# Fitting a nanobody to the helical face of a DNA binding protein

The surface this nanobody covers is a helical face of a DNA binding protein, where acidic side chains lie beside a hydrophobic patch of leucine, alanine and tyrosine.

Target: MMKTEQAIIELLALPQLADSPARGRFTSGETADAASYLAEDIAEARVRISDEQRDGLLAGIEEYADGDRDLFEAYARLLNPENWE

Starting nanobody: AVQLQASGGGFVQPGGSLRLSCAASGFTFSDFPMGWFRQAPGKEREFVSAISGFDGNTYYADSVKGRFTISRDNSKNTVYLQMNSLRAEDTATYYCARNRRIVGPDLSPASEYTVWGQGTQVTVSS

Structure prediction before any mutation:
């Protein structure tokens, strides 16, 4: 399974995400927080990502949500391209 | 695309009421905080009110507390601003906006909103 840090590194290399606030969070060591920002930017820009990248982000977001299942599920919906219509 | 369309503005006398609506499309509306901002000529855009996504908490600028009520109807993908006891200083173009975050610590900064509707004019005059 792709780790959250690897997913973030790969996704921040994409030009559509180059200006994401996730970069600053990630370089500051706030990996889970960076995953949440990146998920929001991916959905807003409608960036197609791999299943492995999605799973890596969601693992970090699960840590960010810290047991709040409604919050985690909101992010899972956000990263599902069927909900971008 | 993510789109917001604000409506419901108009002319009203001081003490009157108006209800603004903002119809949303292109995203899972119920998950995102929504906000209302306003801008009078020659002034900067200022925060009026926000409502969080799935927990529904509401937030107001001090200048409108007790007079304005934000609400949302997730079945209609619409956020509302009920404006009561209107004053001349409430005259402005009102904008609805979607926060970039699903959850955030502070819903008042305009810089946190990345999708904006067209404005609707509210004029409060005798």
């Amino acid at each position: 399974m792709m780790k959250t840090e690897q997913a973030i590194i790969e996704l921040l290399a994409l030009p559509q995400l180059a200006d994401s606030p996730a970069r600053g969070r990630f370089t500051s060591g706030e990996t889970a927080d960076a995953a949440s920002y990146l998920a929001e930017d991916i959905a807003e820009a409608r960036v197609r990502i791999s299943d492995e990248q999605r799973d890596g982000l969601l693992a970090g977001i699960e840590e960010y949500a810290d047991g709040d299942r409604d919050l985690f599920e909101a992010y899972a919906r956000l990263l599902n391209p069927e909900n971008w219509e | 695309a993510v789109q917001l369309q604000a409506s419901g503005g108009g002319f009203v006398q001081p003490g009157g009421s108006l209800r603004l609506s903002c119809a949303a499309s292109g995203f899972t509306f119920s998950d995102f905080p929504m906000g209302w901002f306003r801008q009078a000529p020659g002034k900067e855009r200022e925060f009026v009110s926000a409502i969080s996504g799935f927990d529904g908490n509401t937030y107001y600028a001090d200048s409108v507390k007790g007079r304005f009520t934000i609400s949302r109807d997730n079945s209609k993908n619409t956020v509302y601003l009920q404006m009561n006891s209107l004053r001349a200083e409430d005259t402005a173009t009102y904008y609805c906006a979607r926060n970039r975050r699903i959850v955030g610590p502070d819903l008042s900064p305009a810089s946190e909103y990345t999708v904006w509707g067209q404005g609707t004019q509210v004029t409060v005059s005798s």

Residues are numbered sequentially along each chain, without an antibody scheme. Initially, the binder's CDR3 loop meets the acids with R98, R100 and R101, and the hydrophobic patch with I102 and V103. CDR1 adds D31 and F32, and CDR2 adds F54.

Each mutant is compared with its parent, the best design so far. All structures and effects here come from computation, not experiment.

## 1. R101W

Problem: Would you expect R101W to destabilise the complex?

Solution: Yes, the complex is predicted to be less stable. In CDR3, R101 forms a salt bridge with target E40, hydrogen-bonds to S36 and rests against Y37. Tryptophan has no convincing placement, plausibly because its bulky, neutral ring cannot replace that charge pairing.

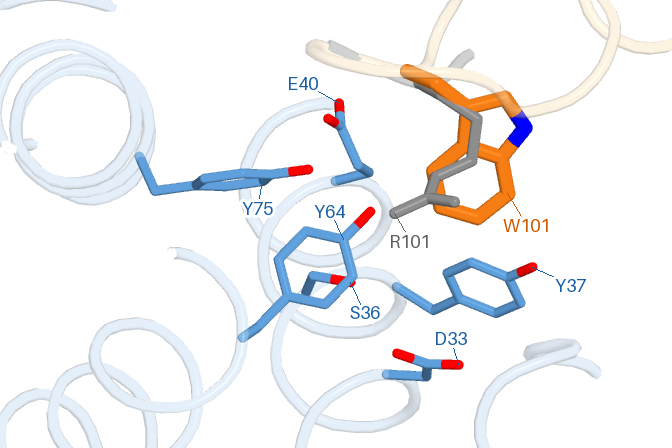
R101W near target S36, Y37 and E40, with the old side chain gray, the new one orange and target residues blue. Only one of the repeated predictions is pictured each time, with dashes for its possible hydrogen bonds; only those that persist from model to model count as bonds in the text.

## 2. G53A+R100N

Problem: Is G53A+R100N worse at binding than the parent?

Solution: Yes, it is predicted to be worse. G53 in CDR2 has no lasting contact, while R100 touches target P21 and pairs with D41. The mutant cannot be placed reliably. Lost charge is a reasonable suspect, though the pair does not isolate it.

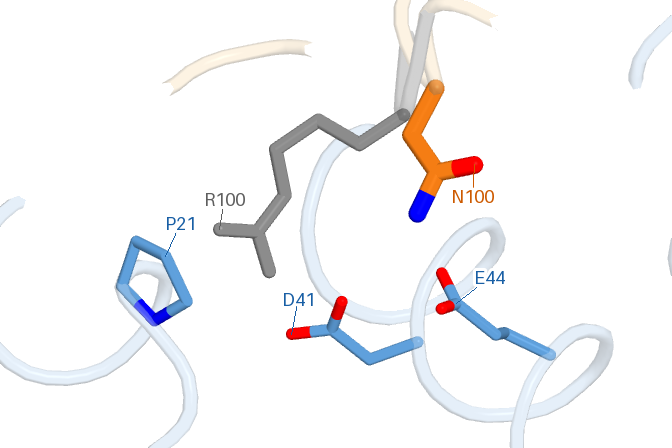
R100N overlaid on the parent's pose, near target P21, D41 and E44.

## 3. F54V

Problem: Is F54V likely to gain or lose affinity?

Solution: Likely neither; predicted affinity holds, and the parent stays. Valine meets target D70 and L71 as phenylalanine does, suggesting that this CDR2 site can manage without a ring. Elsewhere, binder V103 reaches target Y64, while binder I102 loses target A74.

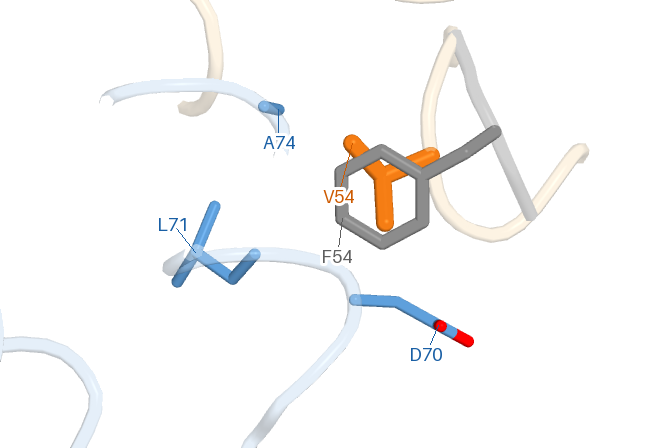
F54V beside target D70, L71 and A74.

## 4. G26L

Problem: Does G26L improve binding?

Solution: Yes, the predicted improvement is large, and this mutant becomes the parent. G26 in CDR1 only grazes target R46, W84 and E85, and leucine makes no consistent contact. Binder R101 trades its hydrogen bond to target S36 for a salt bridge with D41, so the benefit may be indirect.

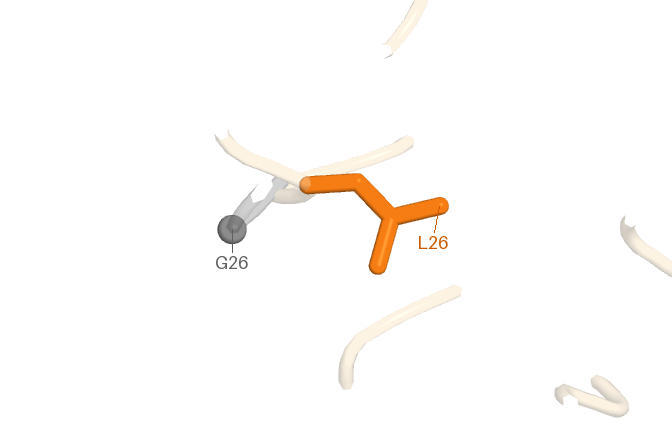
G26L with the old binder overlaid on the new pose and no target residue close enough to draw.

## 5. R100N+I102L

Problem: Following R100N+I102L, how does the binder compare with the parent?

Solution: It is predicted to bind far worse. In this parent, R100 lies against target E44, while I102 nestles among target A74, Y75 and L78 and makes a backbone hydrogen bond to E40. With both CDR3 residues changed, no dependable bound arrangement emerges, and either could be responsible.

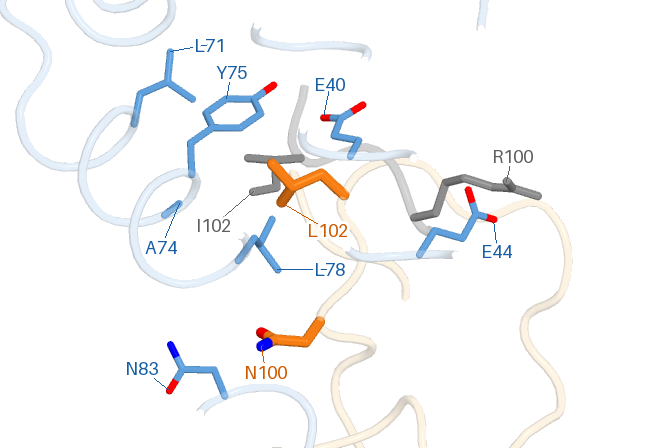
R100N+I102L among target E40, E44, A74, Y75 and L78.

## 6. I102A

Problem: Can you tell whether I102A improves affinity?

Solution: No, predicted affinity drops sharply, and the binder has no clear position on the target. Alanine is probably too short to fill the space that isoleucine occupies between target A74, Y75 and L78, leaving less hydrophobic surface buried.

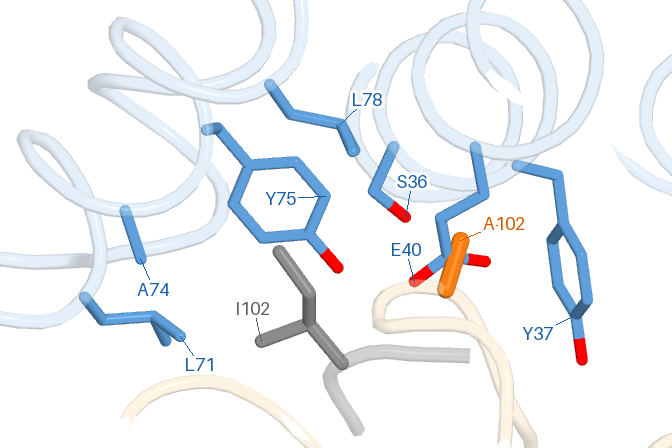
I102A overlaid on the parent's pose, near target E40, A74, Y75 and L78.

## 7. D31W+F54Y

Problem: Would you expect D31W+F54Y to destabilise the complex?

Solution: Yes, computed stability falls. D31 touches target A74 and forms a salt bridge with R77; tryptophan instead leans on R77, L78 and N83. Tyrosine at binder position 54 keeps target L71 and adds D70. Elsewhere, binder R101 loses target D41, and binder T114 loses target E44. The new contacts apparently fail to repay the lost polar ones.

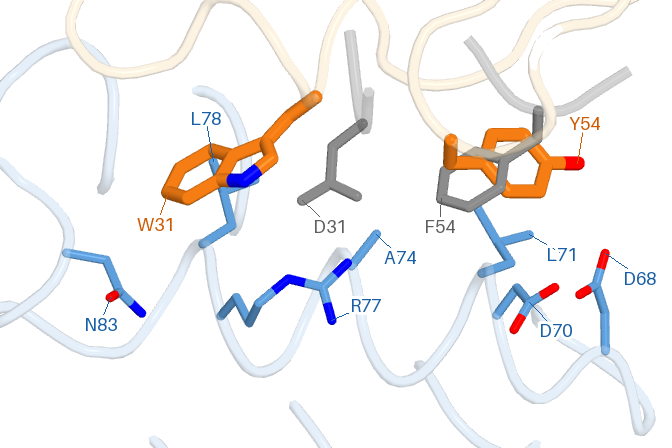
D31W+F54Y near target D70, L71, R77, L78 and N83.

## 8. G53S+G104P

Problem: Is G53S+G104P worse at binding than the parent?

Solution: No, they are predicted to be comparable, and the parent is kept. Neither position 53 in CDR2 nor 104 in CDR3 steadily touches the target, before or after. Both loops seem to tolerate giving up a flexible glycine.

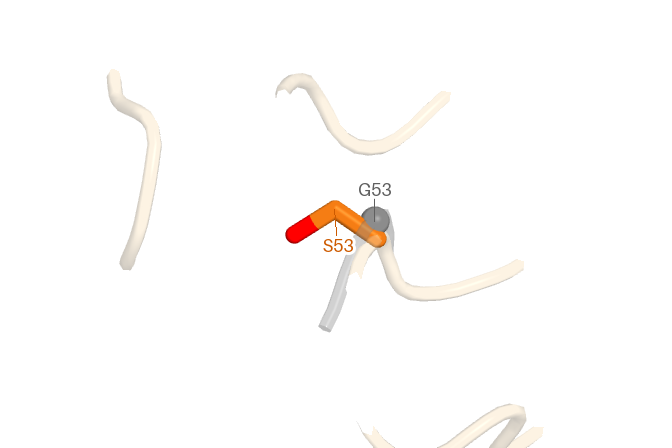
G53S, with no target residue near enough to show.

## 9. F32Y

Problem: Should F32Y gain or lose affinity?

Solution: It is expected to lose affinity. Either ring at this CDR1 position rests on target L78, but the added hydroxyl may shift how the binder sits. Binder F27 gains target A43 and W84, while binder R101 swaps target D41 for S36 and binder T114 lets go of target E44.

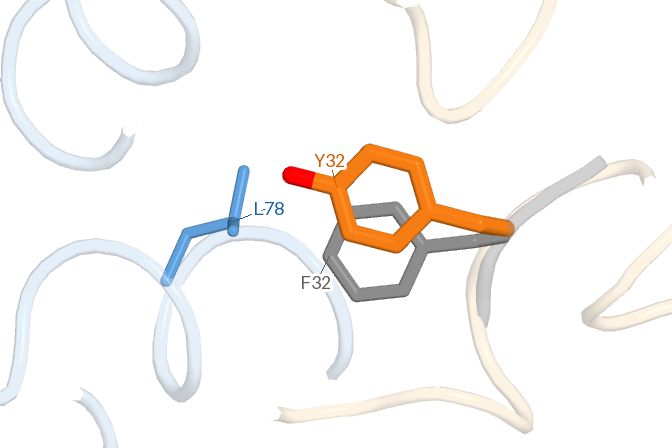
F32Y beside target L78.

## 10. R101H+T114R

Problem: Does R101H+T114R represent an improvement in binding?

Solution: No, it is a predicted regression. Histidine stays against target Y37 and E40, but offers a hydrogen bond to E40 in place of salt bridges to E40 and D41. Later in CDR3, T114 hydrogen-bonds to target E44, which arginine only brushes. An opposite charge probably helps little without suitable geometry.

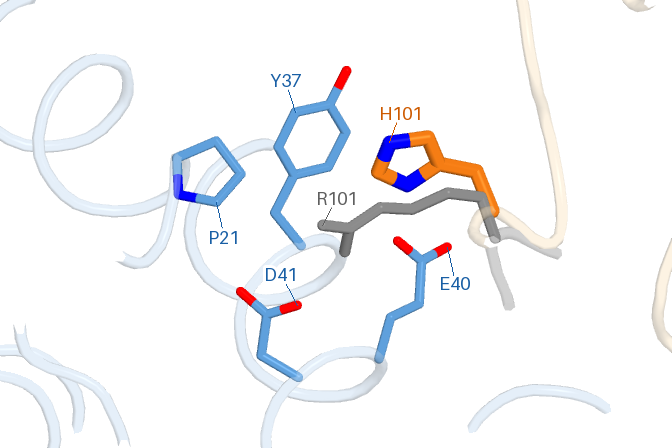
R101H near target P21, Y37, E40 and D41.

## 11. R101S+V103I

Problem: After R101S+V103I, how does binding compare with the parent's?

Solution: It is modelled as far worse, with no trustworthy placement. Serine lacks the reach and charge that R101 brings to target E40 and D41. That fits the other losses at 101, although enlarging V103 against target L71 may contribute.

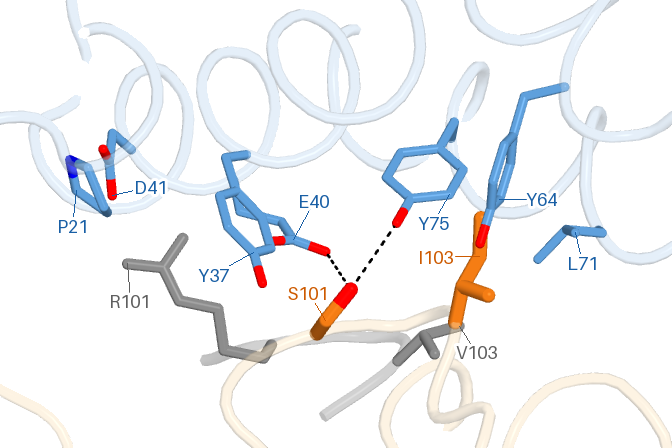
R101S+V103I near target Y37, E40, D41 and L71.

## 12. S52G+I102L

Problem: Would you say S52G+I102L improves affinity?

Solution: Yes, predicted affinity improves, and both changes carry forward. Leucine preserves the backbone hydrogen bond to target E40 and the packing with A74, Y75 and L78. Position 52 in CDR2 has no stable contact either way, and binder V103 loses target L71. These contacts do not explain the gain.

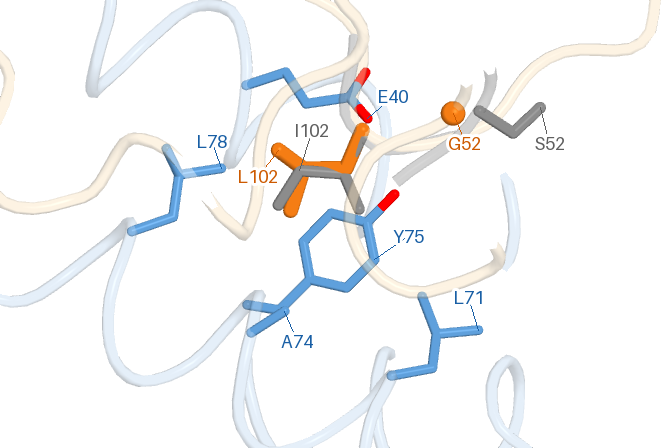
S52G+I102L with target E40, L71, A74, Y75 and L78.

## 13. G53A

Problem: Would you expect G53A to destabilise the complex?

Solution: No, it is predicted to stabilise it, giving a new parent. Like glycine, alanine makes no persistent contact, but neighbouring F54 gains target A74 and binder V103 regains target L71. The methyl group may steady CDR2 in a useful shape. This also points to R100N as the liability in mutant 2, although the parent differs.

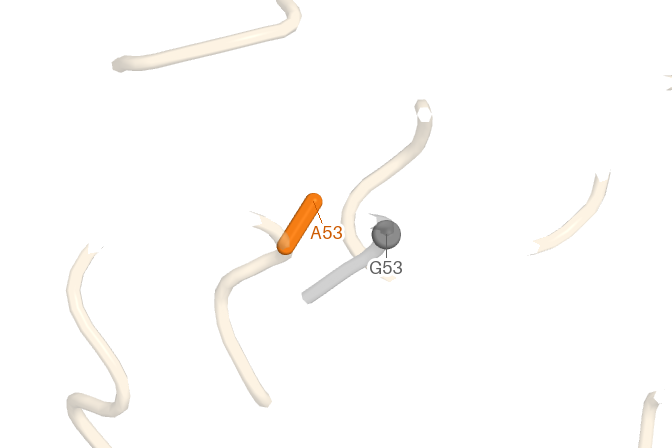
G53A, with no target residue within drawing range.

## 14. G52S+L102I

Problem: Is G52S+L102I worse at binding than the parent?

Solution: Yes, predicted binding is worse, so G52 and L102 stay. Position 52 still lacks a regular partner, and isoleucine meets the same target residues as leucine. This reversal agrees with mutant 12, but the contacts reveal neither the cause nor which change matters.

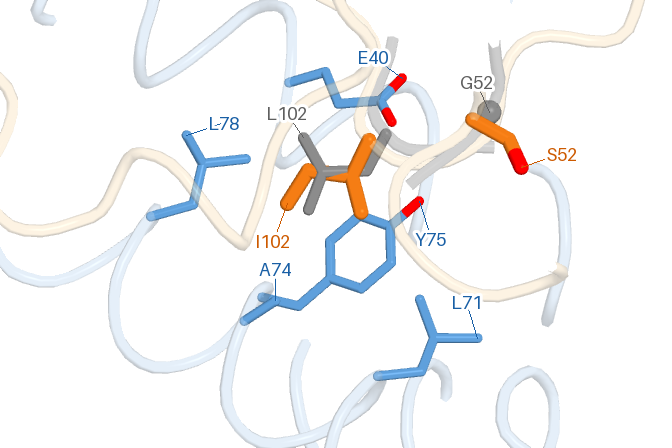
G52S+L102I with target E40, A74, Y75 and L78.

## 15. D31W+T114K

Problem: Is D31W+T114K likely to gain or lose affinity?

Solution: A large loss is predicted, and the bound arrangement is uncertain. The changes remove the aspartate that pairs with target R77 and the threonine that hydrogen-bonds to target E44. Both sites may prefer short polar side chains, though neither is tested alone.

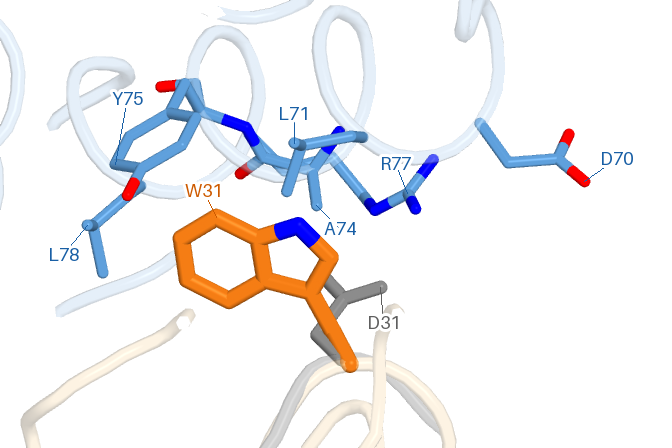
D31W overlaid on the parent's pose, near target A74, R77 and L78.

## 16. L26G+G104P

Problem: Does L26G+G104P improve binding?

Solution: Yes, it is a predicted improvement and becomes the parent. L26 only skims target E85, and neither new residue holds a target contact, but binder T28 now meets target R77. Proline may stiffen CDR3, yet it brings no gain alongside G53S in mutant 8. Since G26L helps earlier, these effects seem to depend on the surrounding sequence.

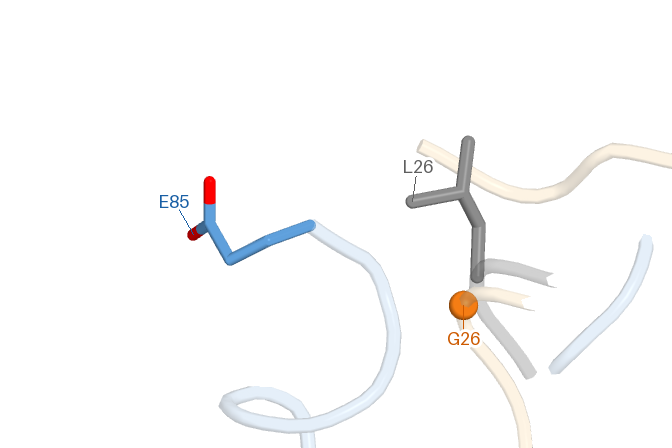
L26G near target E85.

## 17. R100K+L102I

Problem: Following R100K+L102I, how does the binder compare with the parent?

Solution: It is expected to bind worse. Lysine keeps arginine's contact with target E44 and adds a salt bridge to D41, while isoleucine retains target E40, Y75 and L78 but loses A74. Poorer packing may outweigh the new charge pair, though lysine could carry its own cost.

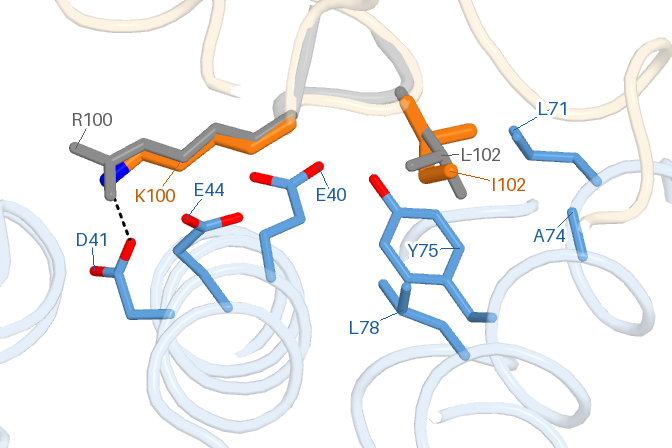
R100K+L102I near target D41, E44, A74, Y75 and L78.

## 18. R100N

Problem: Can you tell whether R100N improves affinity?

Solution: No, computed affinity drops steeply, and no reliable complex emerges. R100 lies along target E44, and short, neutral asparagine probably suits this acidic surface poorly. Here the change stands alone, supporting the suspicion that it harms mutants 2 and 5.

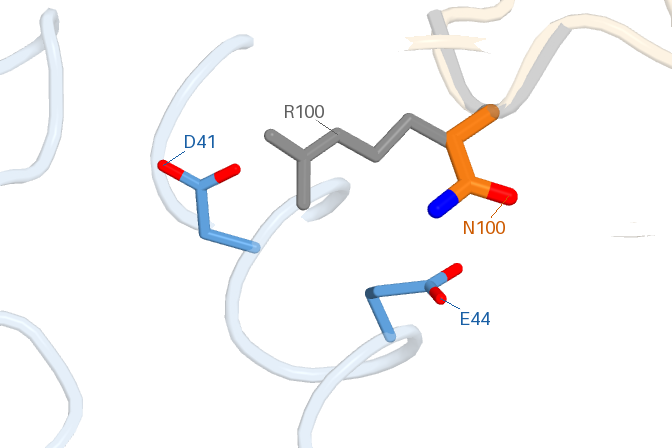
R100N overlaid on the parent's pose, beside target D41 and E44.

## What this target wants from a binder

The best design is mutant 16, predicted to bind far better than the start, with a confidently modelled interface. It carries S52G+G53A+I102L+G104P, with position 26 back at glycine.

Final nanobody: AVQLQASGGGFVQPGGSLRLSCAASGFTFSDFPMGWFRQAPGKEREFVSAIGAFDGNTYYADSVKGRFTISRDNSKNTVYLQMNSLRAEDTATYYCARNRRLVPPDLSPASEYTVWGQGTQVTVSS

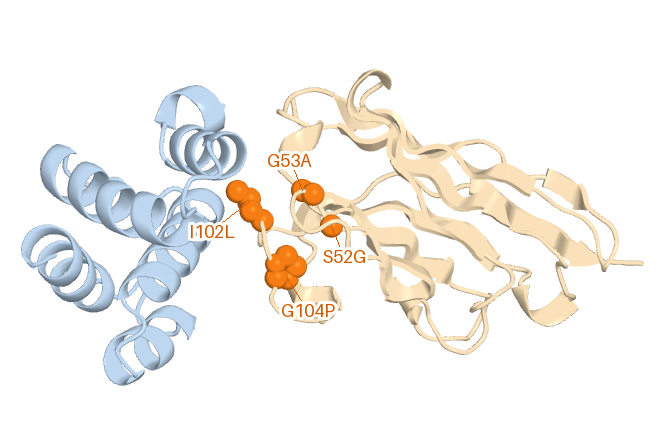
The final complex, with the target pale blue, the binder pale orange and side chains that differ from the start as orange spheres.

The predictions favor a CDR3 that serves both kinds of surface. On the acidic side, they favor long, positive side chains: binder R100 against target E44, and binder R101 bridging target E40 and D41. On the hydrophobic side, position 102 needs a substantial aliphatic side chain among target A74, Y75 and L78. Designs with leucine there come out ahead in mutants 12, 14 and 17, though it is never compared with isoleucine in isolation.

Around that core, the favored binder pairs D31 with target R77, rests F32 on target L78 and hydrogen-bonds T114 to target E44. Its F54 and V103 cover target L71, with valine also tolerated at 54. Loop positions without direct contacts deserve attention too, as alanine at 53 shows.

The predictions argue against removing the charge at 100 or 101, shrinking 102 to alanine, or adding a hydroxyl at 32. Larger residues at 31 and 114 also look unfavorable, although that evidence comes only from paired changes.